# Reading the interface of an Abitram minibinder

The target is the protein Abitram from Ditrysia, the group that includes most moths and butterflies.

Target sequence: MTTMEPNILDSIPDLNNLKSFTERYFSKRYIINVDGVKNNDIMIMFHSNRIALLCLAPSHFFFSKSKEYKVNYTVGNVNRLKNAVKGKGKKGGQALNPKSVVCKIEYEDGTSFDVPCGMKGTLVEVNEELVNHPELLKEFPDADGYIAIILSSIAISEATKNELLTPDEYLDLLNDGVNGKEDKKLE

Its site combines strand residues (I51, L53, Y146, I149) with an aromatic patch (F21, Y25, F26). Loops supply H47, basic R50, and acidic D142 and D144.

The binder is a helical, 67-residue minibinder that meets the site mainly through helix 2.

Starting sequence: MTRMERNDEIFRQYVSESAFELHLLRRDGDSRGERQVKTAVRAITAEVVAEDLVSEEVVAELRALLR

Here is the predicted structure of the unmutated complex.
């Protein structure tokens, strides 16, 4: 029988505490009100000790809009799609910092918003399906509608998990705990 | 045993468990669960390819789950 090995993926589920597949394999973390914009919220799903998926959080204002949109992976002079095309090279892709814009969501009325990375790492790939099938972003934001895959060191992954909001902390801020944290902005 | 052979064993177990989960989700008509499993497999496949962690054979097995 194969022993459990240290791995970038904790692949052995706890048989005594079965949860949904997402709950067993993802640790979710949140960033609320990015750039001071209400409900401009990011969700990062950590899968393994090194890989993370960038998503829009379910409470993001994006989900309240019915306007047509597209996902634009060209940010300034950087094309995030080229990273995915060349992802089979010897090294990972483009370097990302928490404020690095991964893509823009552009509405038909000419308005748009930026989706920042929210963490430090290397872009492994973007979800190219969103270019031709942007509806996936709205229909399956925590699955087929993920925005990007990010690789980081074990140390950075653990530090990020400790810095960002847990699901319980995020829910508290959305419902009734937000003023407590925001009222203590001097901390 | 080499590190590659050890990684292959670990990820073949992951493939087997994921295939079984997909079977159950399909049997029960749980399309959202199926999509979530495939998203996780896609992420793991991207990682093992980027880091050269497993044999080409295991990469093919992971990719087969995405069909």
């Amino acid at each position: 029988m194969t022993t459990m090995e240290p791995n970038i993926l904790d692949s052995i589920p706890d048989l005594n505490n079965l949860k949904s597949f997402t709950e067993r394999y993802f640790s979710k973390r949140y960033i609320i009100n990015v750039d001071g914009v209400k409900n401009n919220d990011i969700m990062i799903m950590f899968h393994s000790n090194r890989i993370a998926l960038l998503c829009l959080a379910p409470s993001h204002f994006f989900f309240s809009k019915s306007k047509e949109y597209k996902v634009n992976y060209t940010v300034g002079n950087v094309n995030r799609l080229k990273n995915a095309v060349k992802g089979k090279g010897k090294k990972g892709g483009q370097a990302l910092n928490p404020k690095s814009v991964v893509c823009k969501i552009e509405y038909e009325d000419g308005t748009s918003f930026d989706v920042p990375c929210g963490m430090k790492g290397t872009l492994v790939e973007v979800n190219e399906e969103l270019v031709n099938h942007p509806e996936l972003l709205k229909e399956f934001p925590d699955a087929d509608g993920y925005i990007a895959i990010i690789l980081s060191s074990i140390a950075i992954s653990e530090a990020t998990k400790n810095e960002l909001l847990t699901p319980d902390e995020y829910l508290d801020l959305l419902n009734d705990g937000v003023n407590g944290k925001e009222d203590k902005k001097l901390e | 045993m080499t590190r590659m052979e050890r990684n292959d064993e670990i990820f073949r177990q992951y493939v087997s468990e994921s295939a079984f989960e997909l079977h159950l989700l399909r049997r029960d008509g749980d399309s959202r669960g199926e999509r979530q499993v495939k998203t996780a497999v896609r992420a793991i496949t991207a990682e093992v390819v980027a880091e050269d962690l497993v044999s080409e054979e295991v990469v093919a097995e992971l990719r087969a789950l995405l069909r």

All structures and changes in binding here come from computation, with no measurement behind them. Each trial alters the reference, meaning the best design so far, and is compared with it.

## Trial 1

Q: Binder N7, in helix 1, has no lasting contact with the target. What does N7L do?

A: Computed binding goes down, and the variant cannot be placed reliably on the target. The contacts offer no explanation.

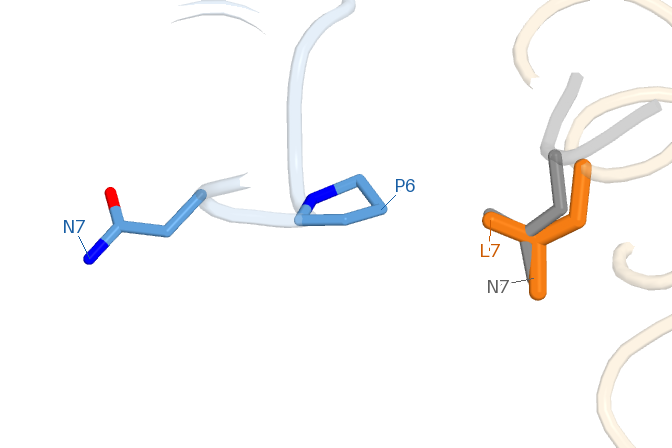
N7L near target P6 and N7, with the old side chain gray, the new one orange and target residues blue. Dashes in these pictures mark polar contacts in a single prediction; the description keeps to bonds found in a majority of the models.

## Trial 2

Q: Binder L53 sits in a loop, also without a regular target partner. Does L53I matter?

A: It is expected to help, and joins the reference. I53 finds no partner either, but the pose shifts and binder T39 now meets the target's L53. Moving the side-chain branch closer to the backbone may act indirectly, through the loop's shape.

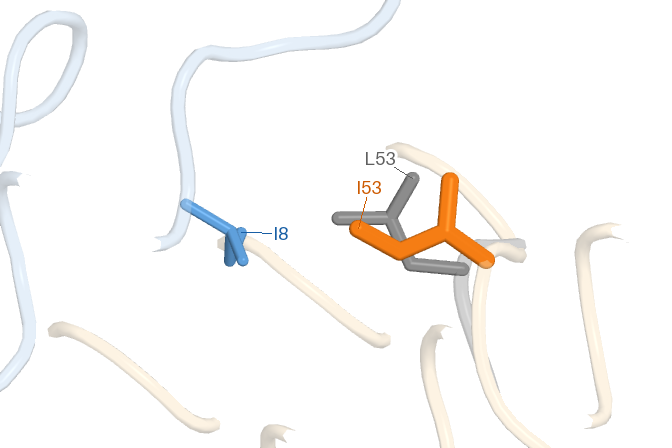
L53I with target I8.

## Trial 3

Q: Binder V37, in helix 2, rests against target F21. What happens with the larger side chain of V37L?

A: The variant is predicted to bind more weakly. Leucine still reaches F21, but the binder moves and its T39 leaves target L53. The added bulk probably nudges the helix aside.

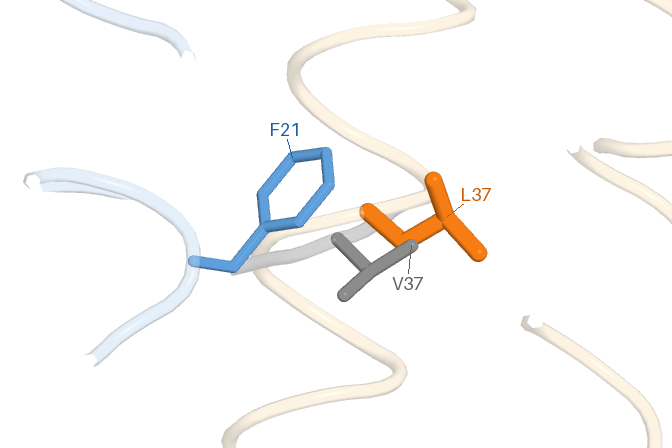
V37L with target F21.

## Trial 4

Q: Binder A40, in helix 2, nestles against target Y25, F26 and H47. How does A40Q fare?

A: It is a poorer predicted binder. In a different pose, glutamine contacts target R24 and F26 and hydrogen-bonds to the R24 backbone. The original arrangement seems to leave room for little beyond a methyl group.

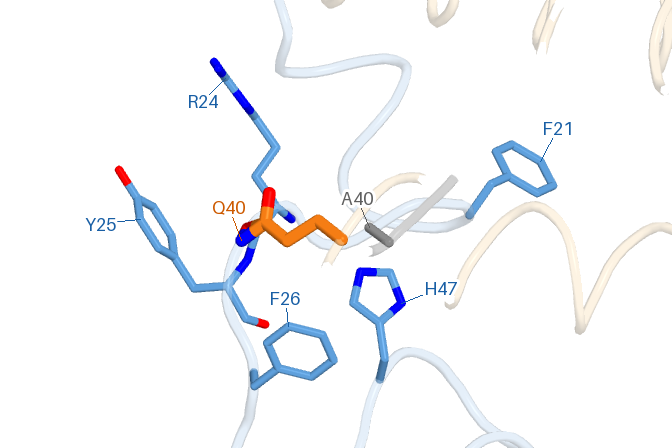
A40Q with target F21, R24, Y25, F26 and H47.

## Trial 5

Q: Binder Q36, in helix 2, hydrogen-bonds to target T22 and D142. What follows from Q36R?

A: Computed binding goes down sharply, and no dependable pose emerges. Although its charge complements D142, arginine may be too long here, and its side chain cannot accept hydrogen bonds as glutamine's does.

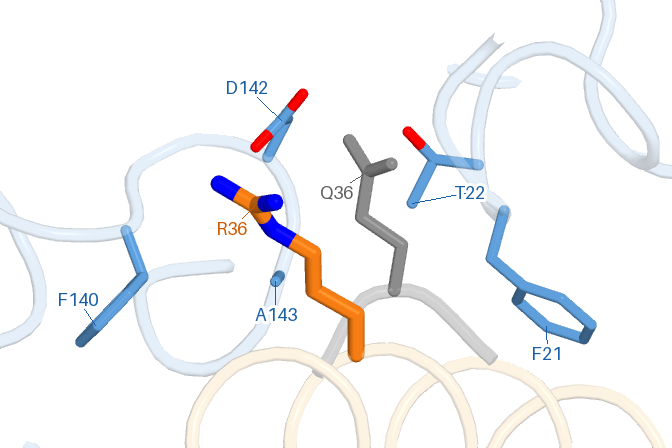
Q36R with target F21, T22, F140, D142 and A143.

## Trial 6

Q: Binder Y14, in helix 1, only grazes target Y25 and H47. What about Y14V?

A: The swap is expected to hurt. Valine keeps no stable contact, and the pose shifts. Binder A43 gains target F26, but binder Q36, T39 and A40 lose target D142, L53 and H47, respectively. The ring may help position helix 2.

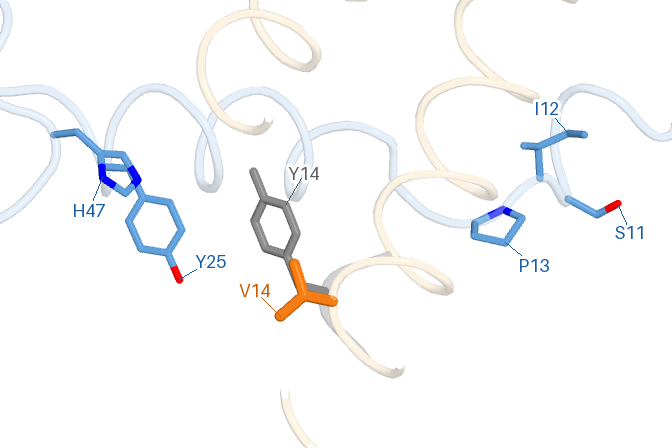
Y14V with target S11, I12, P13, Y25 and H47.

## Trial 7

Q: Binder A40 faces the rings of target Y25, F26 and H47. What if A40Y adds another?

A: The variant is predicted to bind far more weakly, and its placement is uncertain. Aromatic rings can stack, but only given space, which this spot apparently lacks.

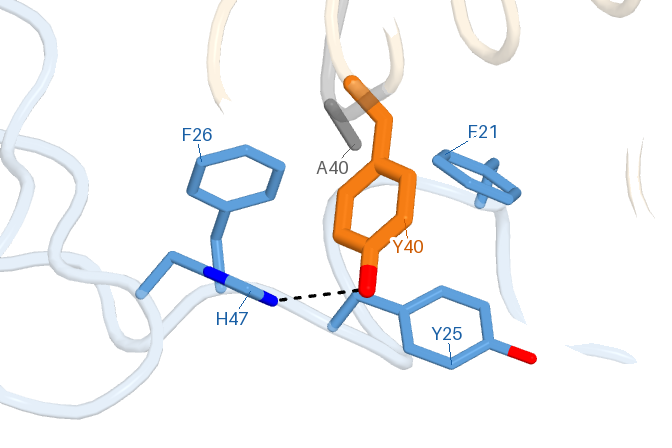
A40Y with target F21, Y25, F26 and H47.

## Trial 8

Q: V37E puts a charge where the binder's valine meets target F21. Which way does that go?

A: Computed binding goes down. Glutamate just brushes target F21 and Y25. As the pose shifts, binder T39 and A43 lose target L53, and binder A40 loses target H47. Taken with V37L, this suggests a spot for something both compact and nonpolar.

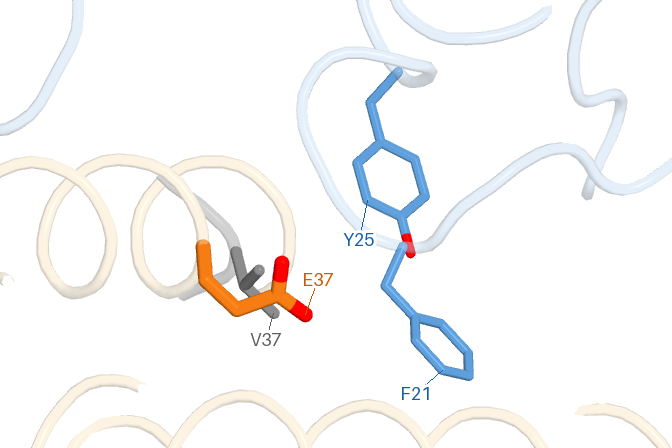
V37E with target F21 and Y25.

## Trial 9

Q: Binder R3, in helix 1, lightly touches target T3, while binder T45, in helix 2, has no consistent partner. What do R3Q and T45I do together?

A: They make a poorer predicted binder. Neither new residue holds a target contact, and a shift separates binder T39 from target L53 and binder A40 from target H47. Either swap could be responsible.

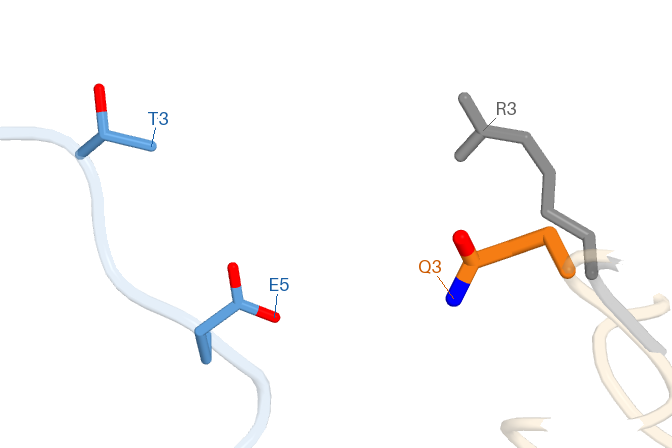
R3Q with target T3 and E5.

## Trial 10

Q: Binder T39, in helix 2, lies against target L53 and A143 and hydrogen-bonds to the A143 backbone. Binder D52, in a loop, skims target K88. How about T39D with D52W?

A: The pair is expected to hurt badly, leaving no trustworthy pose. Aspartate near acidic target D142 and D144 is a plausible cause, but so is the bulky tryptophan.

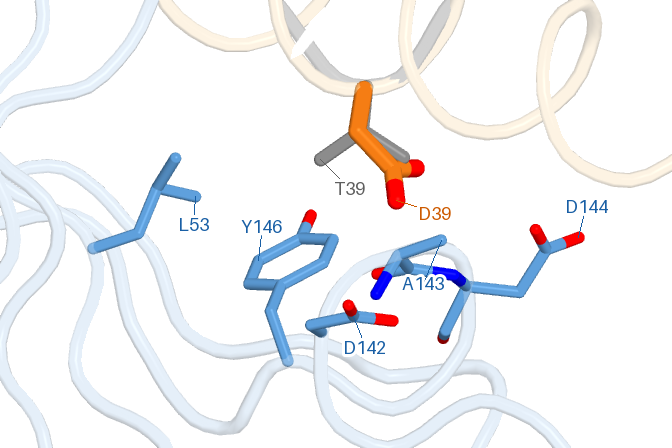
T39D, overlaid on the earlier design's pose, with target L53, D142, A143, D144 and Y146.

## Trial 11

Q: A40N offers a shorter amide than glutamine where the binder's alanine meets target Y25, F26 and H47. What results?

A: This is a far poorer predicted binder, with no settled placement. Even asparagine is probably too large among these rings.

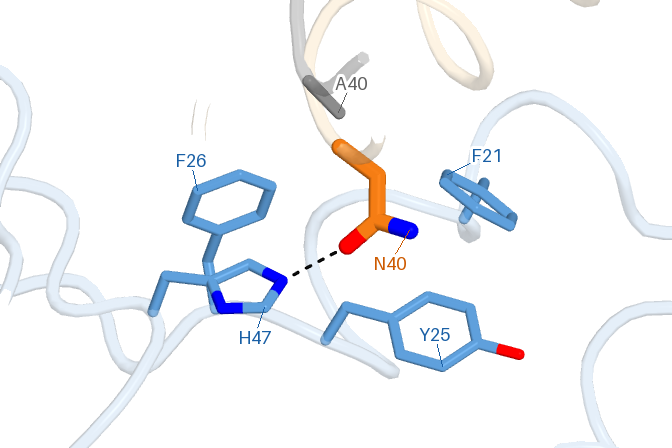
A40N with target F21, Y25, F26 and H47.

## Trial 12

Q: Binder E51, in helix 2, forms a salt bridge with target R50 and leans on target L151. What is the effect of E51Q?

A: Computed binding goes down steeply, and the pose becomes uncertain. Glutamine keeps nearly the same shape without the charge, so the salt bridge is likely what matters.

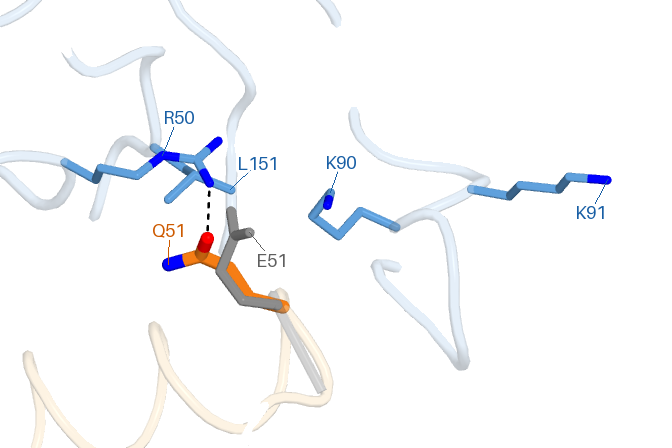
E51Q with target R50, K90, K91 and L151.

## Trial 13

Q: In binder helix 1, F11 contacts target I8, and L25 has no regular target partner. What comes of F11Y plus L25R?

A: The variant is predicted to bind more tightly, so both swaps join L53I in the reference. Y11 has no lasting contact, R25 sits near the like-charged target R24, and binder T39 loses target L53. These contacts do not explain the gain, and neither swap can be credited alone.

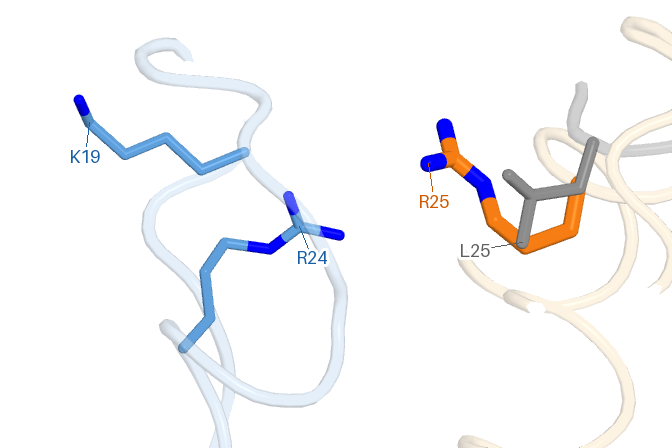
L25R with target K19 and R24.

## Trial 14

Q: Binder Q36 now lies against target F21 and T22 and hydrogen-bonds to target D142. What if Q36N shortens it by one carbon?

A: That is expected to hurt. Asparagine scarcely reaches T22. Binder T39 also loses its hydrogen bond to target A143, and binder A43 parts from target L53. Alongside Q36R, this points to a need for glutamine's particular reach.

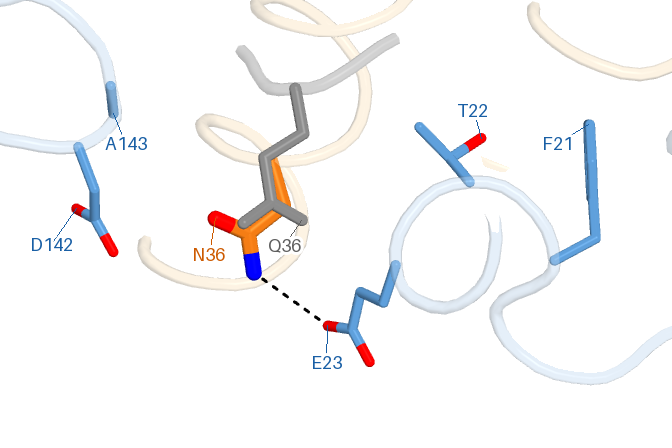
Q36N with target F21, T22, E23, D142 and A143.

## Trial 15

Q: In helix 2, binder R35 lies along target F140 and forms a salt bridge with target D144, while binder I44 touches target H47. Where do R35I and I44N lead?

A: The variant is predicted to bind much more weakly and has no reliable pose. Removing a charge partner and a nonpolar contact could each be costly, but their effects cannot be separated.

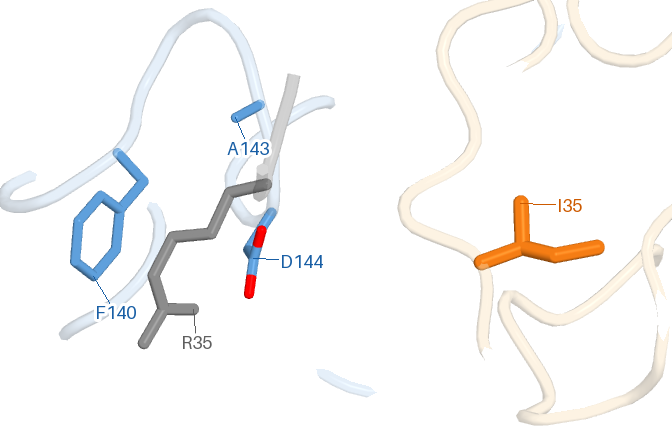
R35I, overlaid on the earlier design's pose, with target F140, A143 and D144.

## Trial 16

Q: Binder A43, in helix 2, sits on target I51 and L53. What does the longer side chain of A43M do?

A: Computed binding goes up, and the swap is kept. Methionine spans target H47, I51, A52 and L53, and binder R42 gains target I149. Binder T39 loses its hydrogen bond to target A143, and binder A40 loses target F21. The flexible, nonpolar chain probably fills enough space over the strand to outweigh those losses.

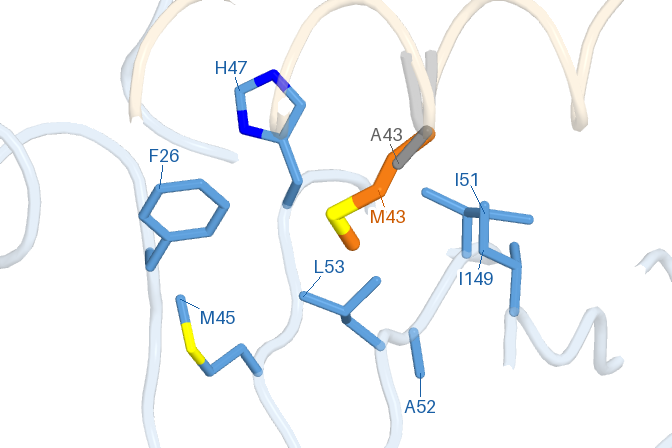
A43M with target F26, M45, H47, I51, A52, L53 and I149.

## What the target wants

The best design carries F11Y, L25R, A43M and L53I. It is a far better predicted binder than the start, with a confidently modelled interface.

Final sequence: MTRMERNDEIYRQYVSESAFELHLRRRDGDSRGERQVKTAVRMITAEVVAEDIVSEEVVAELRALLR

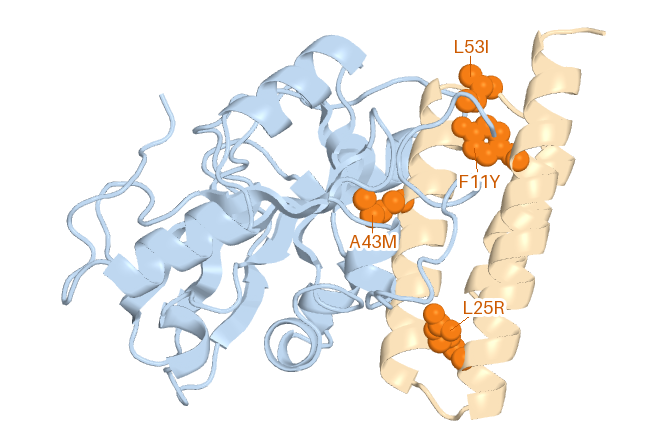
The final complex, with the target pale blue, the binder pale orange and side chains that differ from the start as orange spheres.

The predictions favor a helix 2 whose nonpolar face is sized to the site: compact V37 against target F21, tiny A40 against target F26 and H47, and long, flexible M43 over target I51 and L53. Binder I44 and A46 extend this face to target H47 and I149. From helix 1, Y14 contacts target I8 and hydrogen-bonds to target H47 in the final model.

They also favor matched polar partners around that face, especially glutamine at binder position 36 for target T22 and D142, and a negative charge at 51 for target R50. Binder R32, R35, E47 and E56 pair with target D142, D144, S48 and K88, respectively, though no trial isolates their contributions.

The predictions argue against enlarging binder A40, lengthening or charging V37, changing the reach of Q36, neutralizing E51 or trimming Y14.